The target is a sulfurtransferase from Gammaproteobacteria.

Target sequence: MNEQQASTAFDRDGFLNEPADWNETLAASIAQRDGINDLTPAHWKVLLSLREHYQRHHSPPLFRHICYVFEFERHCIEHLFPSQREPWRIAGLPNPGEETKTYM

Starting binder sequence: QKLNILIFISRRKNSKEKSGVWQDGEHNVSYLANINGYLVIIIVYVPPSERDKKYSKEELRKIAIEIAEEIKRKLEQ

Co-folded model of the target and the binder:
Amino acid sequence: MNEQQASTAFDRDGFLNEPADWNETLAASIAQRDGINDLTPAHWKVLLSLREHYQRHHSPPLFRHICYVFEFERHCIEHLFPSQREPWRIAGLPNPGEETKTYM
Amino acid sequence: QKLNILIFISRRKNSKEKSGVWQDGEHNVSYLANINGYLVIIIVYVPPSERDKKYSKEELRKIAIEIAEEIKRKLEQ
Repeated sequence: MNEQQASTAFDRDGFLNEPADWNETLAASIAQRDGINDLTPAHWKVLLSLREHYQRHHSPPLFRHICYVFEFERHCIEHLFPSQREPWRIAGLPNPGEETKTYM
Repeated sequence: QKLNILIFISRRKNSKEKSGVWQDGEHNVSYLANINGYLVIIIVYVPPSERDKKYSKEELRKIAIEIAEEIKRKLEQ
């Protein structure tokens, strides 16, 4: 069924169900739906930092810290992405709306 | 002395990017390239706690190049 195919990769909020399935093609696909036609090196610095941090700590970092580390202006996320939700989804990380279960 | 390194290598030969792209900050470099059909992203950066130890951009780029060359050798095996 088309519904089953469409939903097997993503949950109802558009987050990837299986983080191990994440790849650069999938990241680019999600980004295009969010209005980002090309993932530049600045985008990748944010996305890869989020994934690395999550792999070590199972929690989101402060976005301002990422901006500081890579010498971007303080609100770099909002300049690179429409909002702070997009980089988390594009990075293929678990839905933060279910955070009690995900971040425990 | 401690540098942070982030490496991503795509799982399949399906990369759009064919030639290397460098993007540098004062204390970081990044390199995106297609190596043997795989997208490779290498980011080398000095954490804020280590910035009093002056790394030049040339030193950071050299580290990134060495990593890229090792990745190329492994992908060619």

Every structure and binding outcome here is a computational prediction, and none comes from an assay.

Problem: Trial 1 mutates the binder's isoleucine 43 to methionine. Ile43, on the fourth strand, rests against the target's Lys45 and Phe70. Is the variant worth synthesizing for tighter binding?

Solution: No, it is predicted to bind worse, and the starting design remains the parent, the design on which the next mutation is made. No reliable bound structure emerges. A flexible methionine may fit this spot less well than a compact, branched side chain.

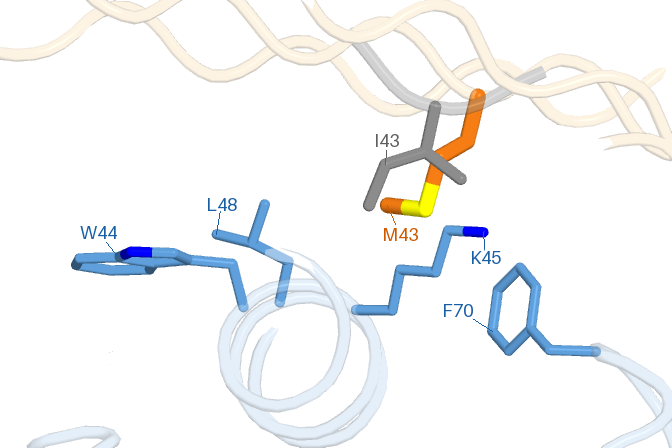
Isoleucine 43 to methionine near the target's Trp44, Lys45, Leu48 and Phe70, with the old side chain gray, the new one orange and target residues blue. In every panel, a dashed line is a polar contact in that particular model; the text follows the consensus of the predictions, so the two can differ.

Problem: Trial 2 changes arginine 51 to glutamine in the binder's helix, where Arg51 hydrogen-bonds to the backbone of the target's Val69. Does this compromise binding relative to the parent?

Solution: No, predicted binding about matches the parent, which is kept. Gln51 only grazes the target's Glu71. New contacts elsewhere, including a hydrogen bond from the binder's Gln23 to the target's Lys45, may offset the lost bond.

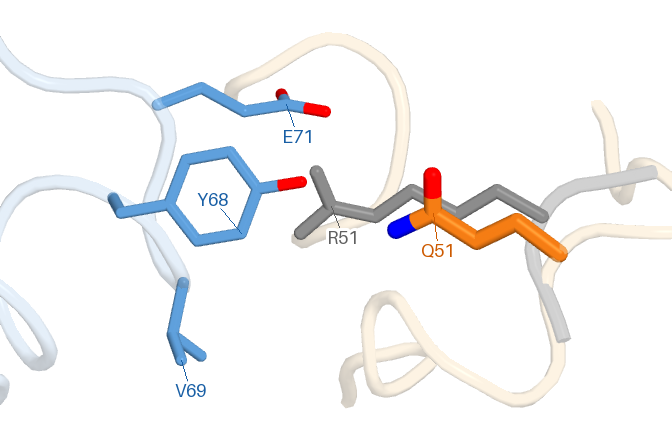
Arginine 51 to glutamine, with the target's Tyr68, Val69 and Glu71.

Problem: Trial 3 takes the binder's glutamate 26 to isoleucine. This loop residue hydrogen-bonds through its backbone to the target's Glu71, and their negative charges lie close together. Does the variant lose affinity?

Solution: No, computed affinity is preserved, and the parent stays. Ile26 keeps the backbone bond and leans on Glu71. Removing the like charge brings no clear gain, suggesting that the repulsion costs little.

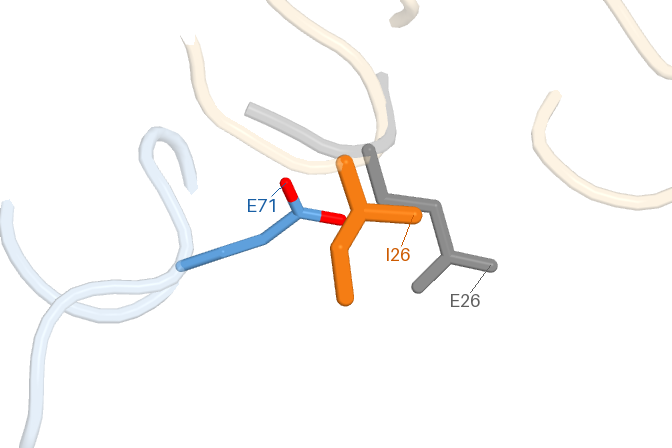
Glutamate 26 to isoleucine beside the target's Glu71.

Problem: Trial 4 mutates asparagine 28 to isoleucine on the binder's third strand. Asn28 hydrogen-bonds to the target's Lys45 and Glu71 and lies against its Phe70. Does the binder bind better?

Solution: No, it is predicted to bind far worse, and the mutation is dropped. The binder cannot be placed with confidence. Isoleucine's side chain makes no hydrogen bonds, so it probably leaves both charged residues without their partner.

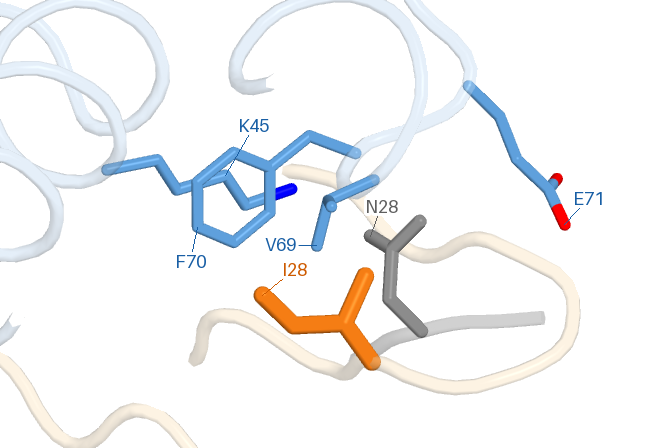
Asparagine 28 to isoleucine among the target's Lys45, Val69, Phe70 and Glu71.

Problem: Trial 5 changes tyrosine 45 to asparagine on the binder's fourth strand, where the ring covers the target's Val69 and Phe70. May I ask whether this is bad news for binding?

Solution: Yes, the prediction is very bad news, and Tyr45 stays. The modelled complex is uncertain, but a small polar amide seems a poor replacement for a broad ring over two hydrophobic residues.

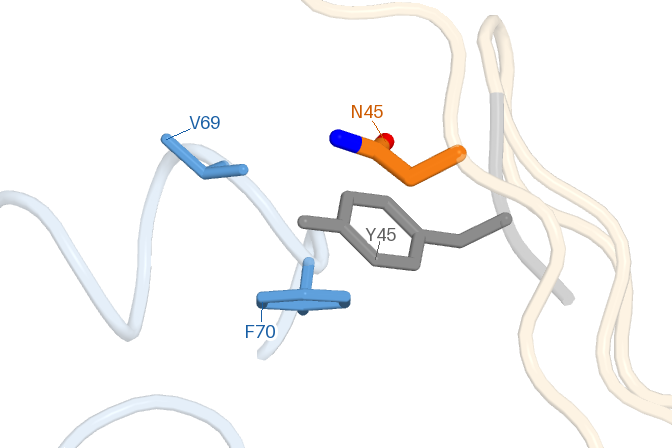
Tyrosine 45 to asparagine, with the target's Val69 and Phe70.

Problem: Trial 6 mutates the binder's arginine 51 to tryptophan, at the helix position that hydrogen-bonds to the target's Val69 backbone. Is this variant worth making?

Solution: Yes, likely so: predicted binding improves, and it becomes the parent. Trp51 lies across the target's Tyr68, Val69 and Glu71. The binder also gains contacts from Val21, Gln23 and Ile43 to the target's Pro41, Lys45 and Leu48, respectively. The ring probably helps by covering surface that glutamine hardly reaches.

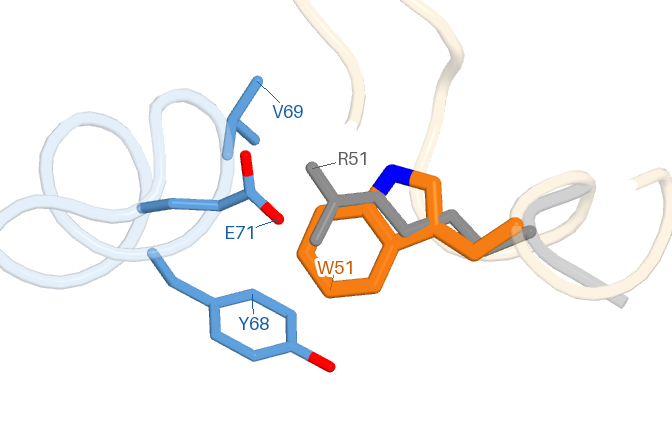
Arginine 51 to tryptophan, with the target's Tyr68, Val69 and Glu71.

Problem: Trial 7 changes the binder's glutamate 26 to arginine. Glu26 still makes its backbone bond to the target's Glu71, near that residue's negative charge. Does the mutation compromise binding?

Solution: Yes, modelled binding suffers, and the parent is retained. Arg26 keeps the backbone bond and touches Glu71 but forms no salt bridge. The binder's Val21 and Ile43 lose the contacts they have just gained. An opposite charge nearby does not guarantee pairing, and the local contacts do not explain the decline.

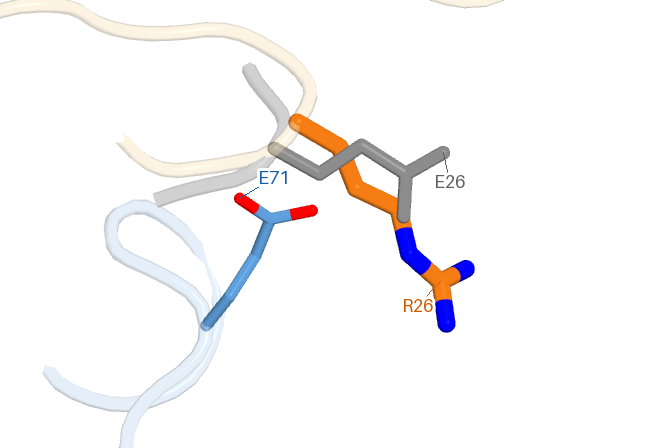
Glutamate 26 to arginine beside the target's Glu71.

Problem: Trial 8 takes isoleucine 41 to threonine on the binder's fourth strand. Ile41 nestles against Trp44 and Leu48 in a target helix. Does the variant lose affinity?

Solution: Yes, predicted affinity falls sharply, so Ile41 stays. There is no trustworthy bound model. Threonine is also branched, but it is smaller and carries a hydroxyl, which likely suits this oily patch badly.

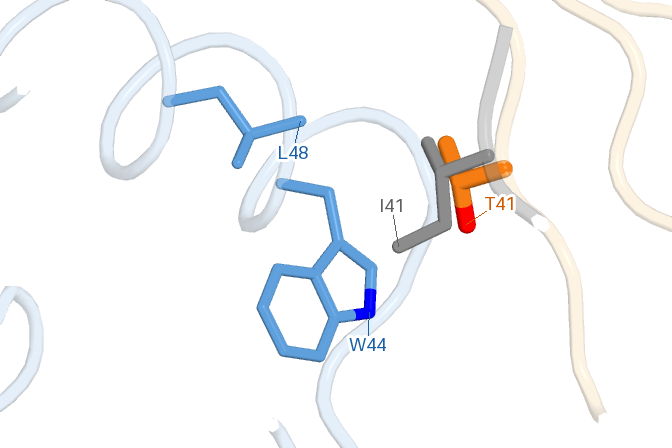
Isoleucine 41 to threonine, with the target's Trp44 and Leu48.

Problem: Trial 9 mutates the binder's asparagine 28 to serine. In this parent, Asn28 hydrogen-bonds to the target's Lys45, Glu71 and Phe70 backbone, and also presses on Phe70. Does the binder bind better?

Solution: No, computed binding is much worse, with no dependable placement, and the parent stands. Polarity alone appears insufficient: a short hydroxyl side chain probably cannot span the partners that the amide reaches.

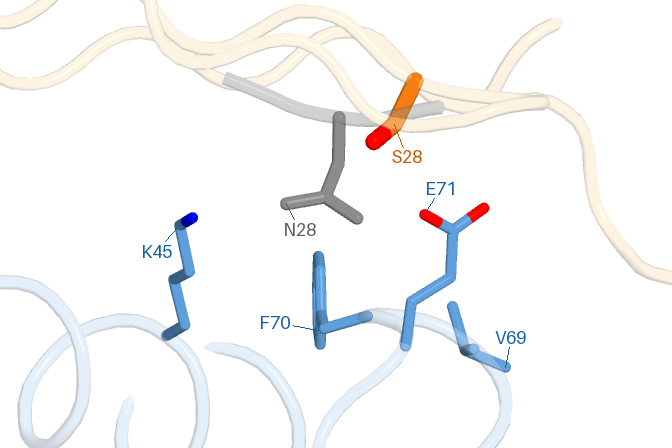
Asparagine 28 to serine among the target's Lys45, Val69, Phe70 and Glu71.

Problem: Trial 10 changes glutamine 23 to tyrosine on the binder's second strand. Gln23 touches the target's Pro41 and hydrogen-bonds to its Lys45. If I may ask, is this bad news for binding?

Solution: It is predicted to be neither good nor bad, and the parent is unchanged. Tyr23 stays on Pro41 but gives up the bonds to Lys45, while the binder's Val21, Leu32 and Leu39 each lose a contact. Whatever the ring adds may be cancelled by these losses.

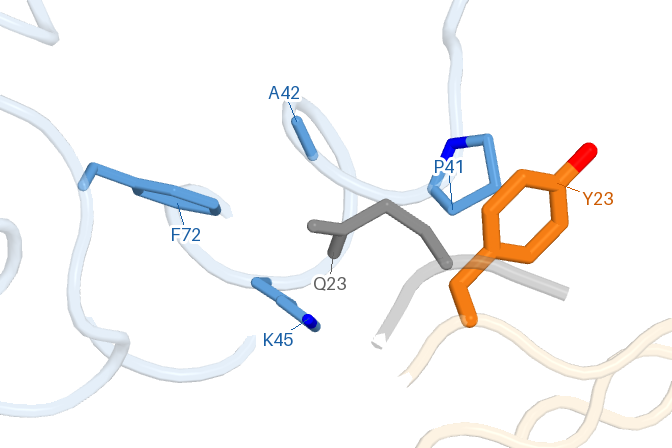
Glutamine 23 to tyrosine, with the target's Pro41, Ala42, Lys45 and Phe72.

Problem: Trial 11 mutates the binder's asparagine 28 to leucine, amid its hydrogen bonds to the target's Lys45, Phe70 and Glu71. Is the variant worth synthesizing?

Solution: No, it is expected to bind far worse and is set aside. Again the binding arrangement is uncertain. Leucine resembles asparagine in shape, so together with isoleucine and serine it suggests that the site needs both the amide's reach and its hydrogen bonding.

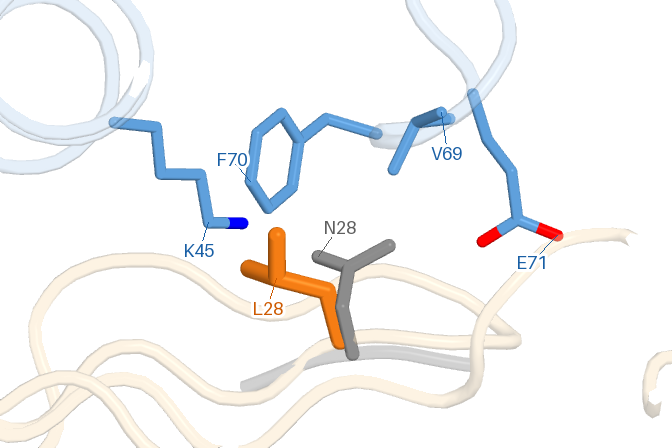
Asparagine 28 to leucine, laid onto the parent's pose, with the target's Lys45, Val69, Phe70 and Glu71.

Problem: Trial 12 takes serine 30 to asparagine on the binder's third strand, where Ser30 sits against the target's Lys45. Does this compromise binding?

Solution: Yes, severely in the prediction, so Ser30 is kept. No convincing complex is found. The larger side chain may crowd Lys45, which is also a partner of the binder's Asn28.

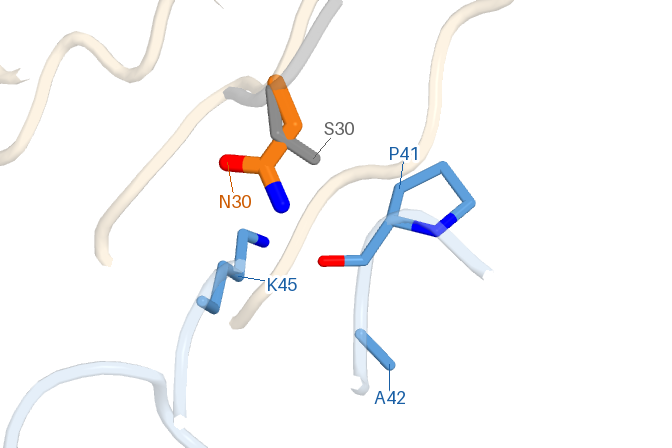
Serine 30 to asparagine, laid onto the parent's pose, with the target's Pro41, Ala42 and Lys45.

Problem: Trial 13 changes leucine 39 to phenylalanine on the binder's fourth strand. Leu39 rests on the target's Glu24. Does the variant lose affinity?

Solution: No, it gains predicted affinity and becomes the parent, with Trp51 carried along. Phe39 reaches the target's Trp44 as well as Glu24. The binder's Phe8 adds contacts with the target's Asn23 and Trp44, and its Ser10 bonds to the Glu24 backbone. Fuller packing around Trp44 seems to outweigh some losses, including the bond from the binder's Gln23 to the target's Lys45.

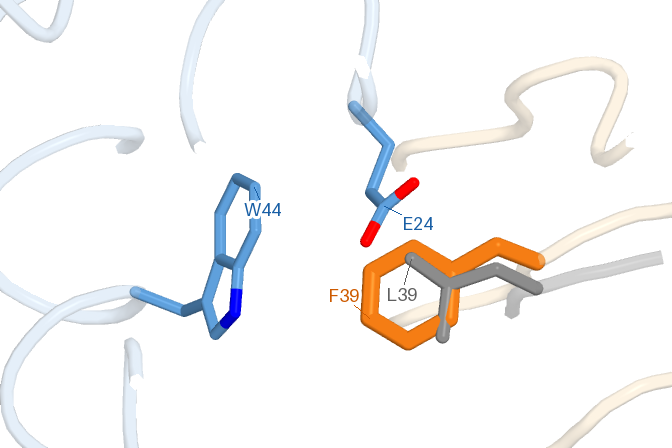
Leucine 39 to phenylalanine, with the target's Glu24 and Trp44.

Problem: Trial 14 mutates phenylalanine 8 to serine on the binder's first strand. Phe8 touches the target's Trp22, Asn23, Glu24, Trp44 and Leu48. Does the binder bind better?

Solution: No, predicted binding is about the same, and Phe8 stays. Ser8 retains only the contact with Leu48. The contacts do not explain this tolerance, a reminder that a well-connected residue can be dispensable.

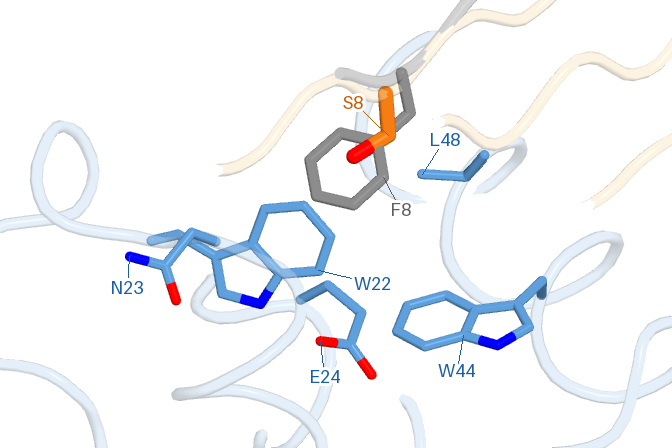
Phenylalanine 8 to serine, with the target's Trp22, Asn23, Glu24, Trp44 and Leu48.

Problem: Trial 15 takes serine 10 to alanine on the binder's first strand. Ser10 lies against the target's Glu24 and hydrogen-bonds to its backbone. Might I ask whether this is bad news?

Solution: Yes, it is bad news for computed binding, and the parent holds. Ala10 scarcely brushes Glu24. Since alanine lacks only the hydroxyl, the missing hydrogen bond is the likely cause.

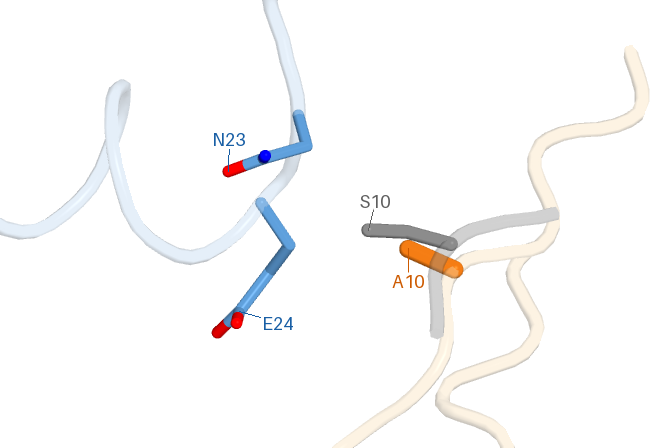
Serine 10 to alanine beside the target's Asn23 and Glu24.

Problem: Trial 16 changes the binder's phenylalanine 39 to glutamate, where the ring meets the target's Glu24 and Trp44. Is this variant worth making for tighter binding?

Solution: No, it is predicted to bind far worse and is discarded. Glu39 loses the Trp44 contact and puts a negative charge beside Glu24. The binder's Ser10 loses its hydrogen bond, and its Gln23 and Leu32 leave the target's Pro41. Lost packing and repulsion probably both contribute.

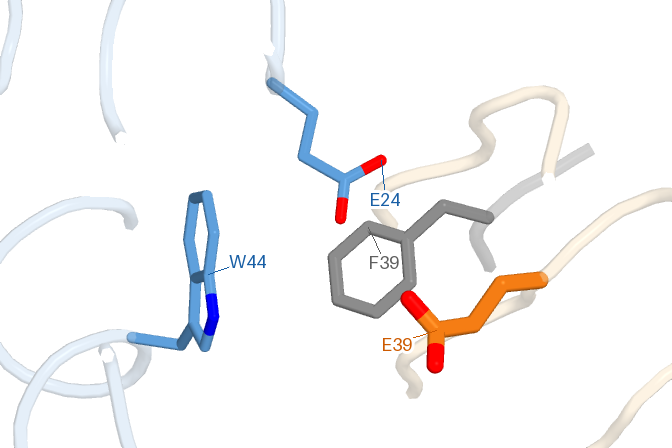
Phenylalanine 39 to glutamate, with the target's Glu24 and Trp44.

Problem: Trial 17 mutates the binder's glutamine 23 to tyrosine, now in the parent carrying Phe39. Here Gln23 touches the target's Pro41 and hydrogen-bonds to its Ala42 backbone. Does the mutation compromise binding?

Solution: No, it is a predicted improvement and gives a new parent. Tyr23 spreads over the target's Pro41, Ala42 and Lys45. The same mutation is neutral alongside Leu39, so its value appears to depend on context. With Phe39 present, the ring covers more surface and has no Lys45 hydrogen bond to displace.

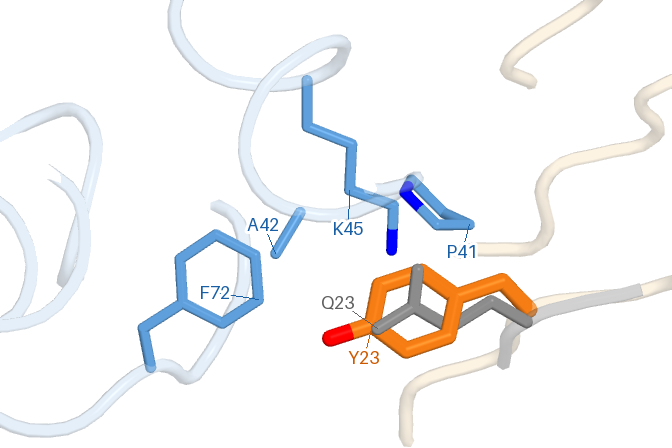
Glutamine 23 to tyrosine, with the target's Pro41, Ala42, Lys45 and Phe72.

Problem: Trial 18 changes the binder's phenylalanine 39 to asparagine, replacing the ring that lies on the target's Glu24 and Trp44. Does the variant lose affinity?

Solution: Yes, a great deal of predicted affinity is lost, and Phe39 stays. Asn39 touches and hydrogen-bonds to Glu24 but misses Trp44, and the binder's Glu26 comes near the like charge of the target's Glu71. Since this neutral residue also fares badly, position 39 seems to need hydrophobic bulk more than a polar partner for Glu24.

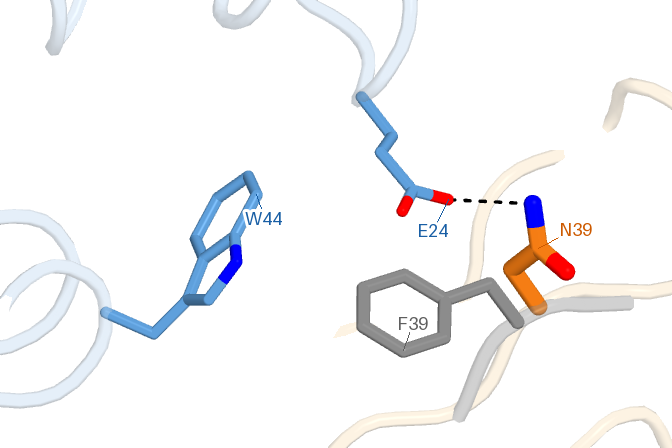
Phenylalanine 39 to asparagine, with the target's Glu24 and Trp44.

The best design overall combines arginine 51 to tryptophan, leucine 39 to phenylalanine and glutamine 23 to tyrosine. It is predicted to bind far better than the starting design, with a confidently modelled interface.

Final binder sequence: QKLNILIFISRRKNSKEKSGVWYDGEHNVSYLANINGYFVIIIVYVPPSEWDKKYSKEELRKIAIEIAEEIKRKLEQ

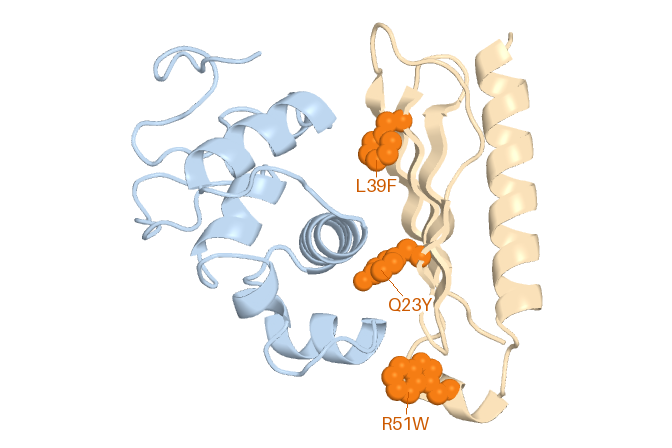
The whole final complex, with the target pale blue, the binder pale orange and side chains that differ from the start as orange spheres.

Against this target, the predictions favor a binder with a hydrophobic fourth strand: Phe39 and Ile41 at the target's Trp44, and Ile43 and Tyr45 at its Phe70. They also favor broad rings nearby, with the binder's Trp51 over the target's Tyr68, Val69 and Glu71 and, once Phe39 is present, its Tyr23 over the target's Pro41, Ala42 and Lys45.

The favored polar residues on the binder are Asn28, linking the target's Lys45 and Glu71, Ser10, bonding to the target's Glu24 backbone, and a small Ser30 beside the target's Lys45. Binder position 8 tolerates serine, and position 26 tolerates isoleucine. The predictions argue against smaller polar residues at binder positions 39, 41 and 45, any of the tested replacements for Asn28, alanine at 10, arginine at 26, asparagine at 30 and methionine at 43.